# Mutating a nanobody against an ArsR family regulator

The target was an ArsR family transcriptional regulator from Alphaproteobacteria.

Target sequence: MICLPEASEHRLRQLKAIASDVRLTVLEWLKDPRTNFPNQKTEDPAKIGVCVTLIAAKAEISQPTASRHLEILKNSDFVKIRKIHSWSFYSRNEDAIKEFSRWLSINV

Starting nanobody, numbered sequentially along the chain: QVQLQESGGGLVQAGGSLRLSCAASGSSVEINFVTWYRQAPGKQREWVATMFPSGVTEYASSVEGRFTLSRDNAKNTVYLQMNSLKPEDTAVYYCNLDEDYRDYWGQGTQVTVSS

Structure prediction before any mutation:
Amino acid sequence: MICLPEASEHRLRQLKAIASDVRLTVLEWLKDPRTNFPNQKTEDPAKIGVCVTLIAAKAEISQPTASRHLEILKNSDFVKIRKIHSWSFYSRNEDAIKEFSRWLSINV
Amino acid sequence: QVQLQESGGGLVQAGGSLRLSCAASGSSVEINFVTWYRQAPGKQREWVATMFPSGVTEYASSVEGRFTLSRDNAKNTVYLQMNSLKPEDTAVYYCNLDEDYRDYWGQGTQVTVSS
């Protein structure tokens, strides 16, 4: 039985973050935010991220619930947040997702 | 490298006007969020107004109707026109630019409104 190092705690957090139908679906939508969030017309979602209100609406969940899911994804580095006063915009953290995918292919 | 330079602060009598400027280099005010904050001594930094990339403007309720954002893309500068100034508007005003999920800050410009 091997005691895992502290870096493995981050990997466990990442694995737990994607163990959710909602969170996997949100990550998939953020791959193509223009197609999946066409209602966000004034602020290009591919460039600035997707407003949390639109993510909540598309997922058919409350905004507080959507914010909890997005915080879990943020804490695992899978999404980035742009906060401007009361507005929150989310995008995929492609570098972190790519690094995690590589880690999976080598270690799992 | 993104750099922001605020200017236009100063001492003004209540009811007066000032125009603050935030000149950017290394990044574009046209395609990024530009936000004005202010901080009075001993208080937390307070949001004042945001220029969205689309050109949409939003204001704190305490300044709405008195302050106006505008943008000059040729000079890569955002302006905050401050009218009907009150003593409670006294603060250091900071410009913030959000580019690619990174915040950049100017050094601030002092606005002092005397009664």

Every structure and binding effect described here was predicted by computation, not measured.

## Step 1: Pro53 to Phe, Glu58 to Gly, Tyr101 to Glu

What these mutations did, basically, was reduce predicted binding. In the binder's CDR2, Pro53 had grazed the target and Glu58 had rested on target Trp87. In CDR3, Tyr101 had lain against target Lys80, Ile81 and Arg82 and hydrogen-bonded to Ser91. The variant could not be placed reliably, so the cause stayed unclear and the start remained the baseline.

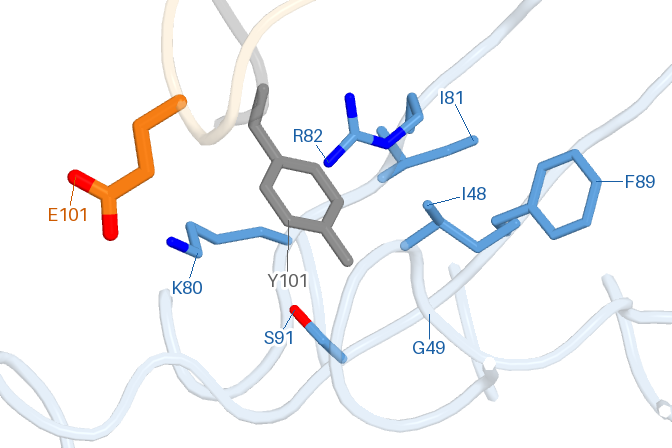
Tyr101 to Glu near target Lys80, Ile81 and Arg82, with designs superimposed, the old side chain gray, the new one orange and target residues blue. In every panel, a dashed line is a polar contact in that particular model; the text counts only contacts that most of the models share.

## Step 2: Glu58 to Tyr

Against the target, this mutation made for a better predicted binder and set a new baseline. Tyr58 kept the contact with target Trp87, added Thr42 and hydrogen-bonded to the Lys41 backbone. Its ring probably supplied packing surface while its hydroxyl could reach the loop. Binder Phe52 also gained target Ile48 and Phe89, although binder Asp98 lost Ile84.

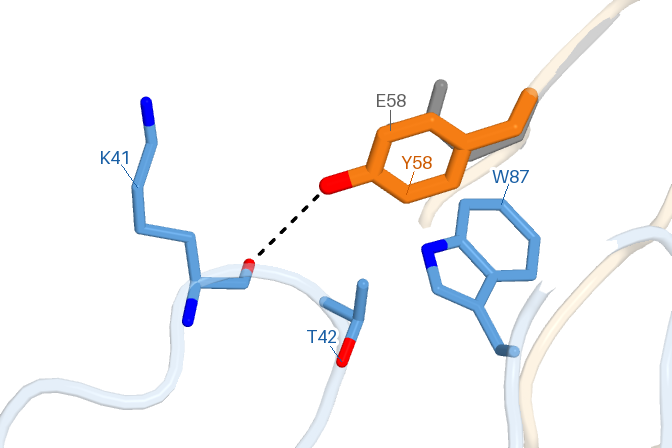
Glu58 to Tyr beside target Lys41, Thr42 and Trp87, with designs superimposed.

## Step 3: Asp98 to Leu

With this CDR3 mutation, the binder was expected to bind less strongly, and the baseline stood. Leu98 still touched target Arg82 but could not replace the aspartate's salt bridge, and binder Tyr101 lost its hydrogen bond to that arginine. Arg82 was probably left short of polar partners.

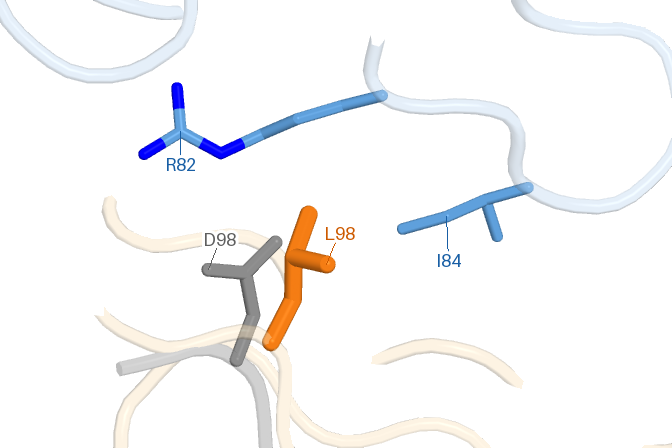
Asp98 to Leu near target Arg82 and Ile84.

## Step 4: Phe52 to Leu

In the calculations, this mutation appeared to compromise binding severely and was dropped. Phe52 in CDR2 had nestled among target Thr42, Glu43, Ile48, Trp87 and Phe89. The variant had no dependable pose, suggesting that a smaller, branched side chain could not stand in for the flat ring.

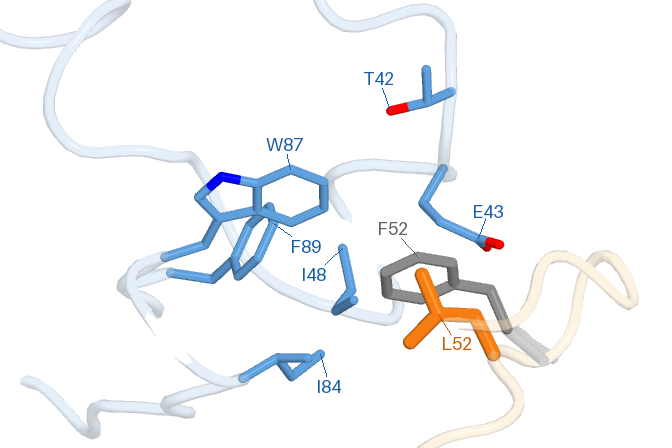
Phe52 to Leu among target Ile48, Trp87 and Phe89.

## Step 5: Asp98 to Leu, Tyr101 to Leu

Versus the baseline, this variant was predicted to be much the weaker binder and was discarded. It gave up Asp98's salt bridge to target Arg82 and Tyr101's hydrogen bonds to Arg82 and Ser91, and its placement was uncertain. It fared worse than Leu98 alone, so losing the tyrosine probably added harm.

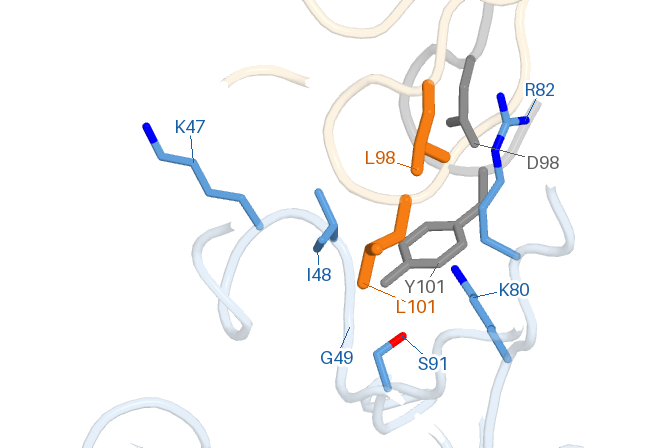
Asp98 to Leu and Tyr101 to Leu near target Lys80, Arg82 and Ser91.

## Step 6: Val56 to Lys, Tyr101 to Phe

What this pair did was boost predicted binding, and both mutations entered the baseline. Val56 in CDR2 had only brushed the target, whereas the longer Lys56 hydrogen-bonded to the backbone of target Lys41. Binder Tyr58 added a bond to the Thr42 backbone. Phe101 lost the tyrosine's hydrogen bonds but lay along target Lys80, Ile81 and Arg82, suggesting that the hydroxyl was dispensable. Neither mutation could be credited separately.

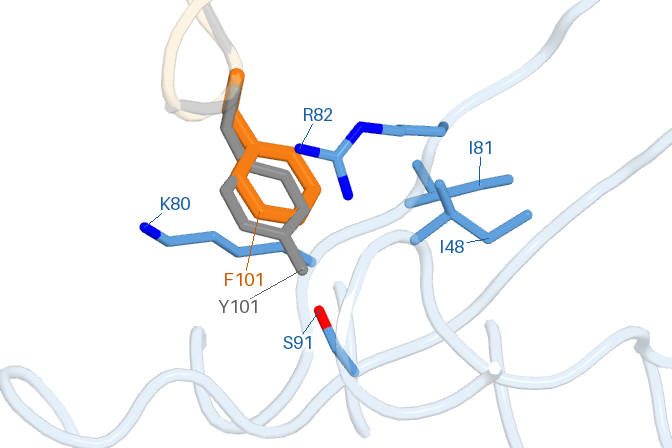
Tyr101 to Phe beside target Lys80, Ile81, Arg82 and Ser91.

## Step 7: Phe52 to Thr, Pro53 to His, Phe101 to Gln

Against the target, these mutations made for a far worse predicted binder and were not kept. They removed the rings that had covered target Ile48, Trp87 and Phe89 (Phe52) and Lys80 to Arg82 (Phe101), plus Pro53's contact with Glu43. No trustworthy pose emerged, plausibly because smaller polar side chains replaced so much nonpolar surface.

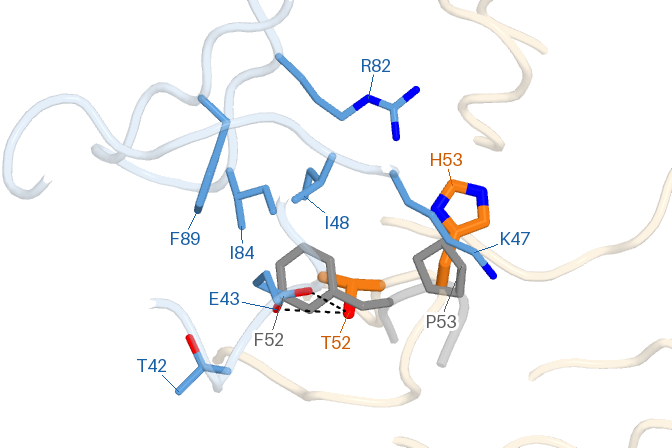
Phe52 to Thr and Pro53 to His near target Glu43, Ile48 and Phe89.

## Step 8: Asp98 to Leu, Phe101 to Val

Edited this way, the binder was expected to bind far less strongly, so the baseline held. Leu98 touched target Arg82 without a salt bridge, Val101 only skimmed Lys80, and binder Tyr58 lost its bond to Thr42. CDR3 seemed to have surrendered both charge pairing and packing with nothing in return.

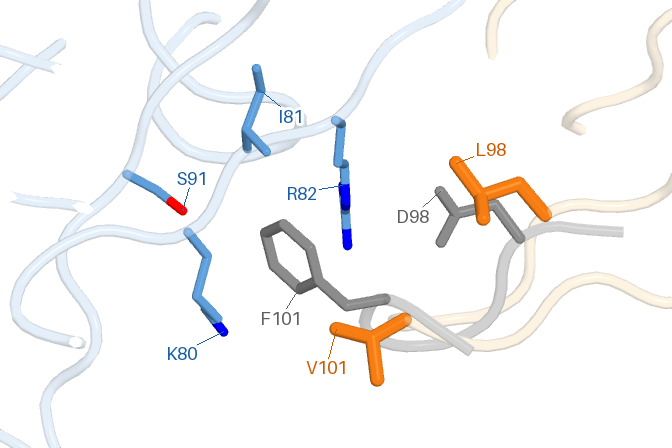
Asp98 to Leu and Phe101 to Val near target Lys80, Ile81 and Arg82.

## Step 9: Phe33 to Ser, Ser54 to Phe, Phe101 to Tyr

In the models, this combination appeared to compromise binding badly and was set aside. Phe33 in CDR1 had contacted target Ile48, Arg82 and Ile84, while Ser54 in CDR2 had hydrogen-bonded to Glu43 through side chain and backbone. The variant's position was unresolved. Tyr101 had been accommodated earlier, so the lost packing at 33 or lost hydroxyl at 54 seemed likelier causes.

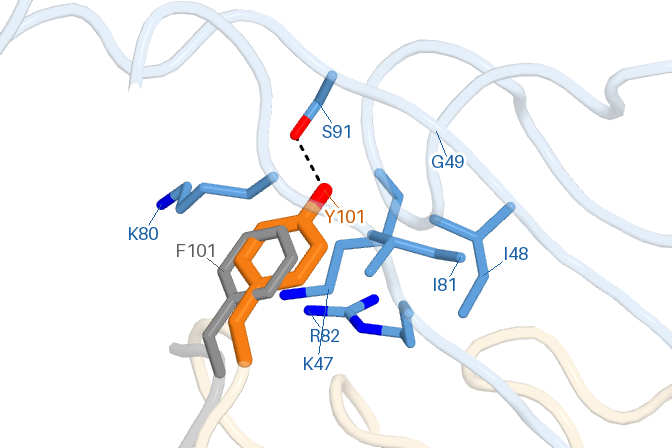
Phe101 to Tyr near target Lys80, Arg82 and Ser91.

## Step 10: Phe33 to Tyr, Phe52 to Trp

Versus the baseline, this variant was probably a far weaker binder, with no credible computed pose, and it went no further. Both phenylalanines had touched target Ile48. Enlarging them together may have crowded that shared surface, though either mutation could have been responsible.

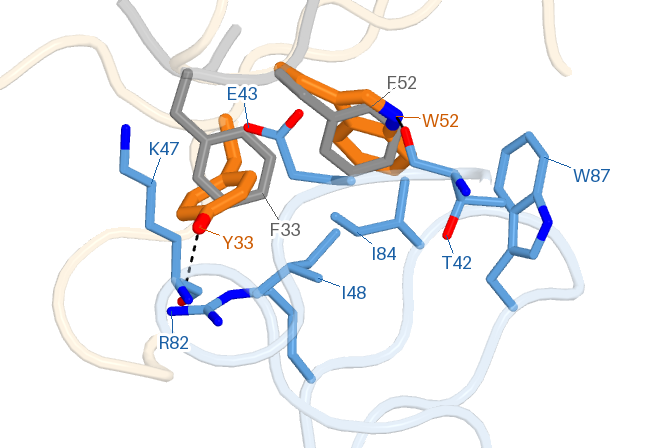
Phe33 to Tyr and Phe52 to Trp around target Ile48, Ile84 and Trp87.

## Step 11: Phe52 to His, Phe101 to Glu

What these mutations did was lower predicted binding, leaving the baseline in place. The binder adopted a different pose: His52 left the hydrophobic patch to hydrogen-bond with target Asp44 and touch Ala46 and Lys47. Glu101 merely grazed Arg82, so a complementary charge did not appear to make up for the lost rings.

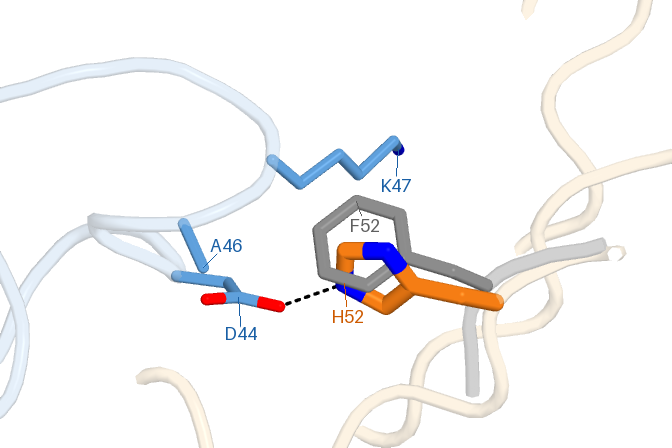
Phe52 to His near target Asp44, Ala46 and Lys47, with designs superimposed.

## Step 12: Phe52 to Pro, Pro53 to Leu, Tyr58 to Leu

Against the target, this set made for a much worse predicted binder and was dropped. It removed both CDR2 rings contacting target Trp87, Tyr58's bonds to Lys41 and Thr42, and Pro53's contact with Glu43. Shifting the proline may also have reshaped the loop, but no reliable pose was available to show it.

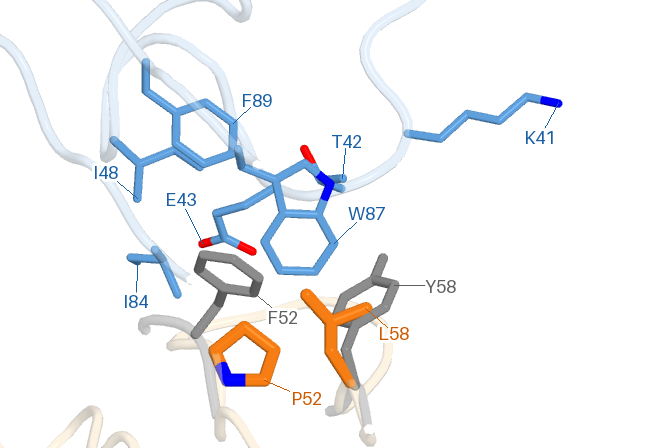
Phe52 to Pro and Tyr58 to Leu near target Lys41, Thr42 and Trp87, with designs superimposed.

## Step 13: Phe101 to Val

With this mutation alone, the binder was predicted to bind less strongly, and the baseline stood. Val101 had no lasting contact where the ring had covered target Lys80 to Arg82, and binder Pro53 lost Glu43. Binder Asp100 gained a salt bridge to Arg82, apparently too little compensation.

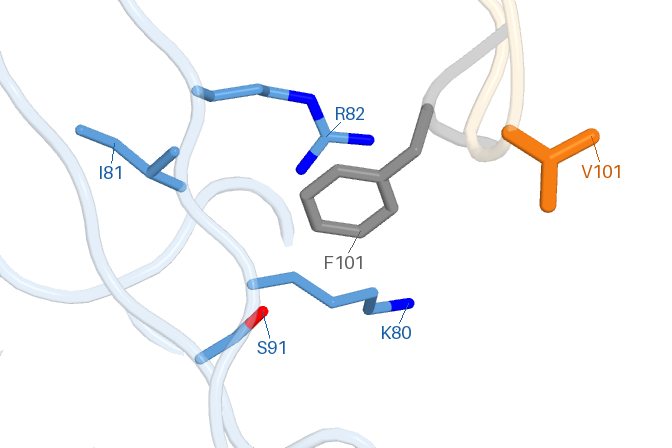
Phe101 to Val near target Lys80, Ile81 and Arg82.

## Step 14: Phe33 to Pro, Asp98 to Leu, Phe101 to Val

In the calculations, these mutations appeared to boost binding, and all three joined the baseline. Pro33 kept target Ile48 and Ile84 but released Arg82. Leu98 packed against Arg82 and Ile84, and Val101 against Lys80. Binder Asp100 formed salt bridges with Lys80 and Arg82, plus a backbone hydrogen bond to Arg82.

The variant differed from step 8 only by Pro33, so that mutation turned a large predicted loss into a gain in this background. The compact proline may have made room for CDR3 to settle, with Asp100 taking over Asp98's charge pairing.

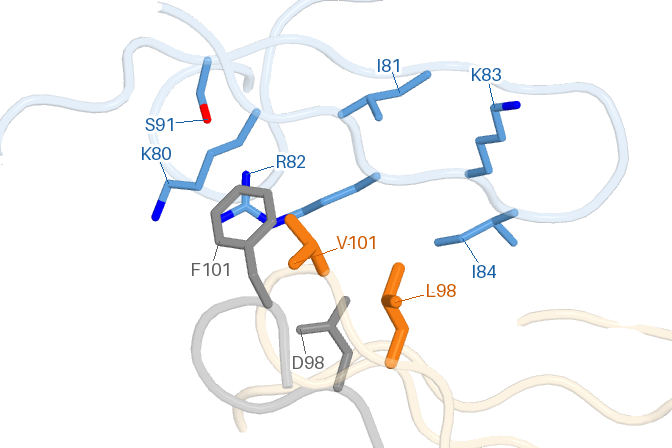
Asp98 to Leu and Phe101 to Val near target Lys80, Arg82 and Ile84.

## Step 15: Phe52 to Met

Versus the baseline, the Met52 variant was predicted to be the weaker binder and was not kept. It retained target Glu43, Ile84 and Trp87 but lost Thr42, Ile48 and Phe89, while binder framework residue Trp47 lost Trp87. A flexible hydrophobic chain seemed to fill the site less completely than the ring.

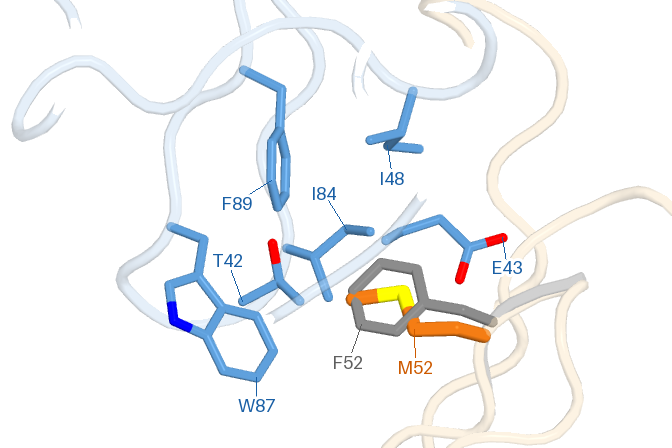
Phe52 to Met among target Ile48, Ile84, Trp87 and Phe89.

## Step 16: Pro53 to Lys, Lys56 to Asp, Tyr58 to Thr

What these mutations did was sharply reduce predicted binding, so the baseline remained. Pro53 had made little contact, but Lys56 and Tyr58 had hydrogen-bonded to the backbone of the target's Lys41–Thr42 loop. The variant could not be positioned with confidence. The shorter replacements probably lacked reach, and Asp56 may have been repelled by target Glu43.

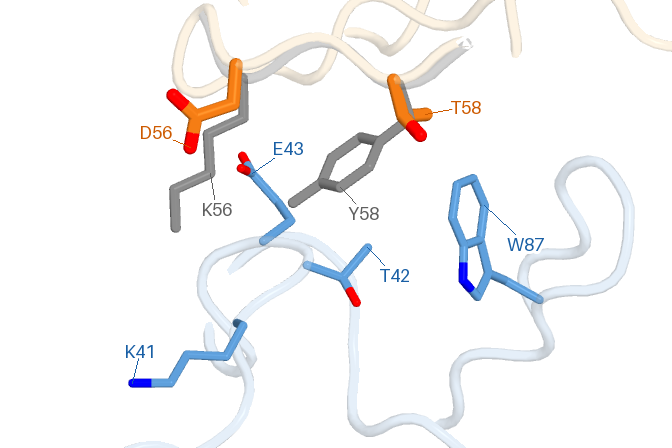
Lys56 to Asp and Tyr58 to Thr near target Lys41, Thr42 and Trp87, with designs superimposed.

## The best design and what the target favored

The best design came from step 14 and carried Pro33, Lys56, Tyr58, Leu98 and Val101. It was predicted to bind far better than the start, with a confidently modelled interface.

Final sequence: QVQLQESGGGLVQAGGSLRLSCAASGSSVEINPVTWYRQAPGKQREWVATMFPSGKTYYASSVEGRFTLSRDNAKNTVYLQMNSLKPEDTAVYYCNLLEDVRDYWGQGTQVTVSS

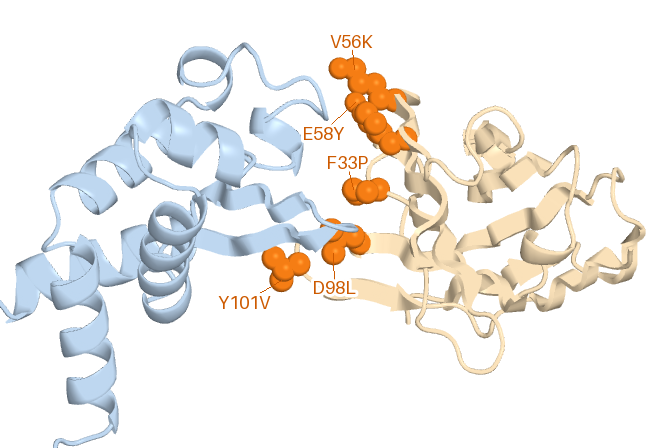
The final complex, with the target pale blue, the binder pale orange and side chains differing from the start as orange spheres.

The predictions favored phenylalanine at binder position 52, covering target Ile48, Ile84, Trp87 and Phe89. Every replacement, alone or in combination, fared worse. Binder Pro33 and Thr50 added packing on Ile84, while framework Trp47 met His85 and Trp87 and Tyr37 hydrogen-bonded to the His85 backbone.

Along the target's Lys41 to Glu43 loop, the models favored hydrogen-bond donors of suitable reach: Ser54, Lys56 and Tyr58, whose ring also packed on Trp87. At target Lys80 and Arg82, they favored an acidic partner with nonpolar packing alongside. This came either from Asp98 and an aromatic residue at 101 or, better, from Asp100 with Leu98 and Val101 when Pro33 was present.

The predictions argued against replacing Phe52, stripping CDR2 of its hydrogen-bonding side chains, or introducing Leu98 or Val101 while Phe33 remained.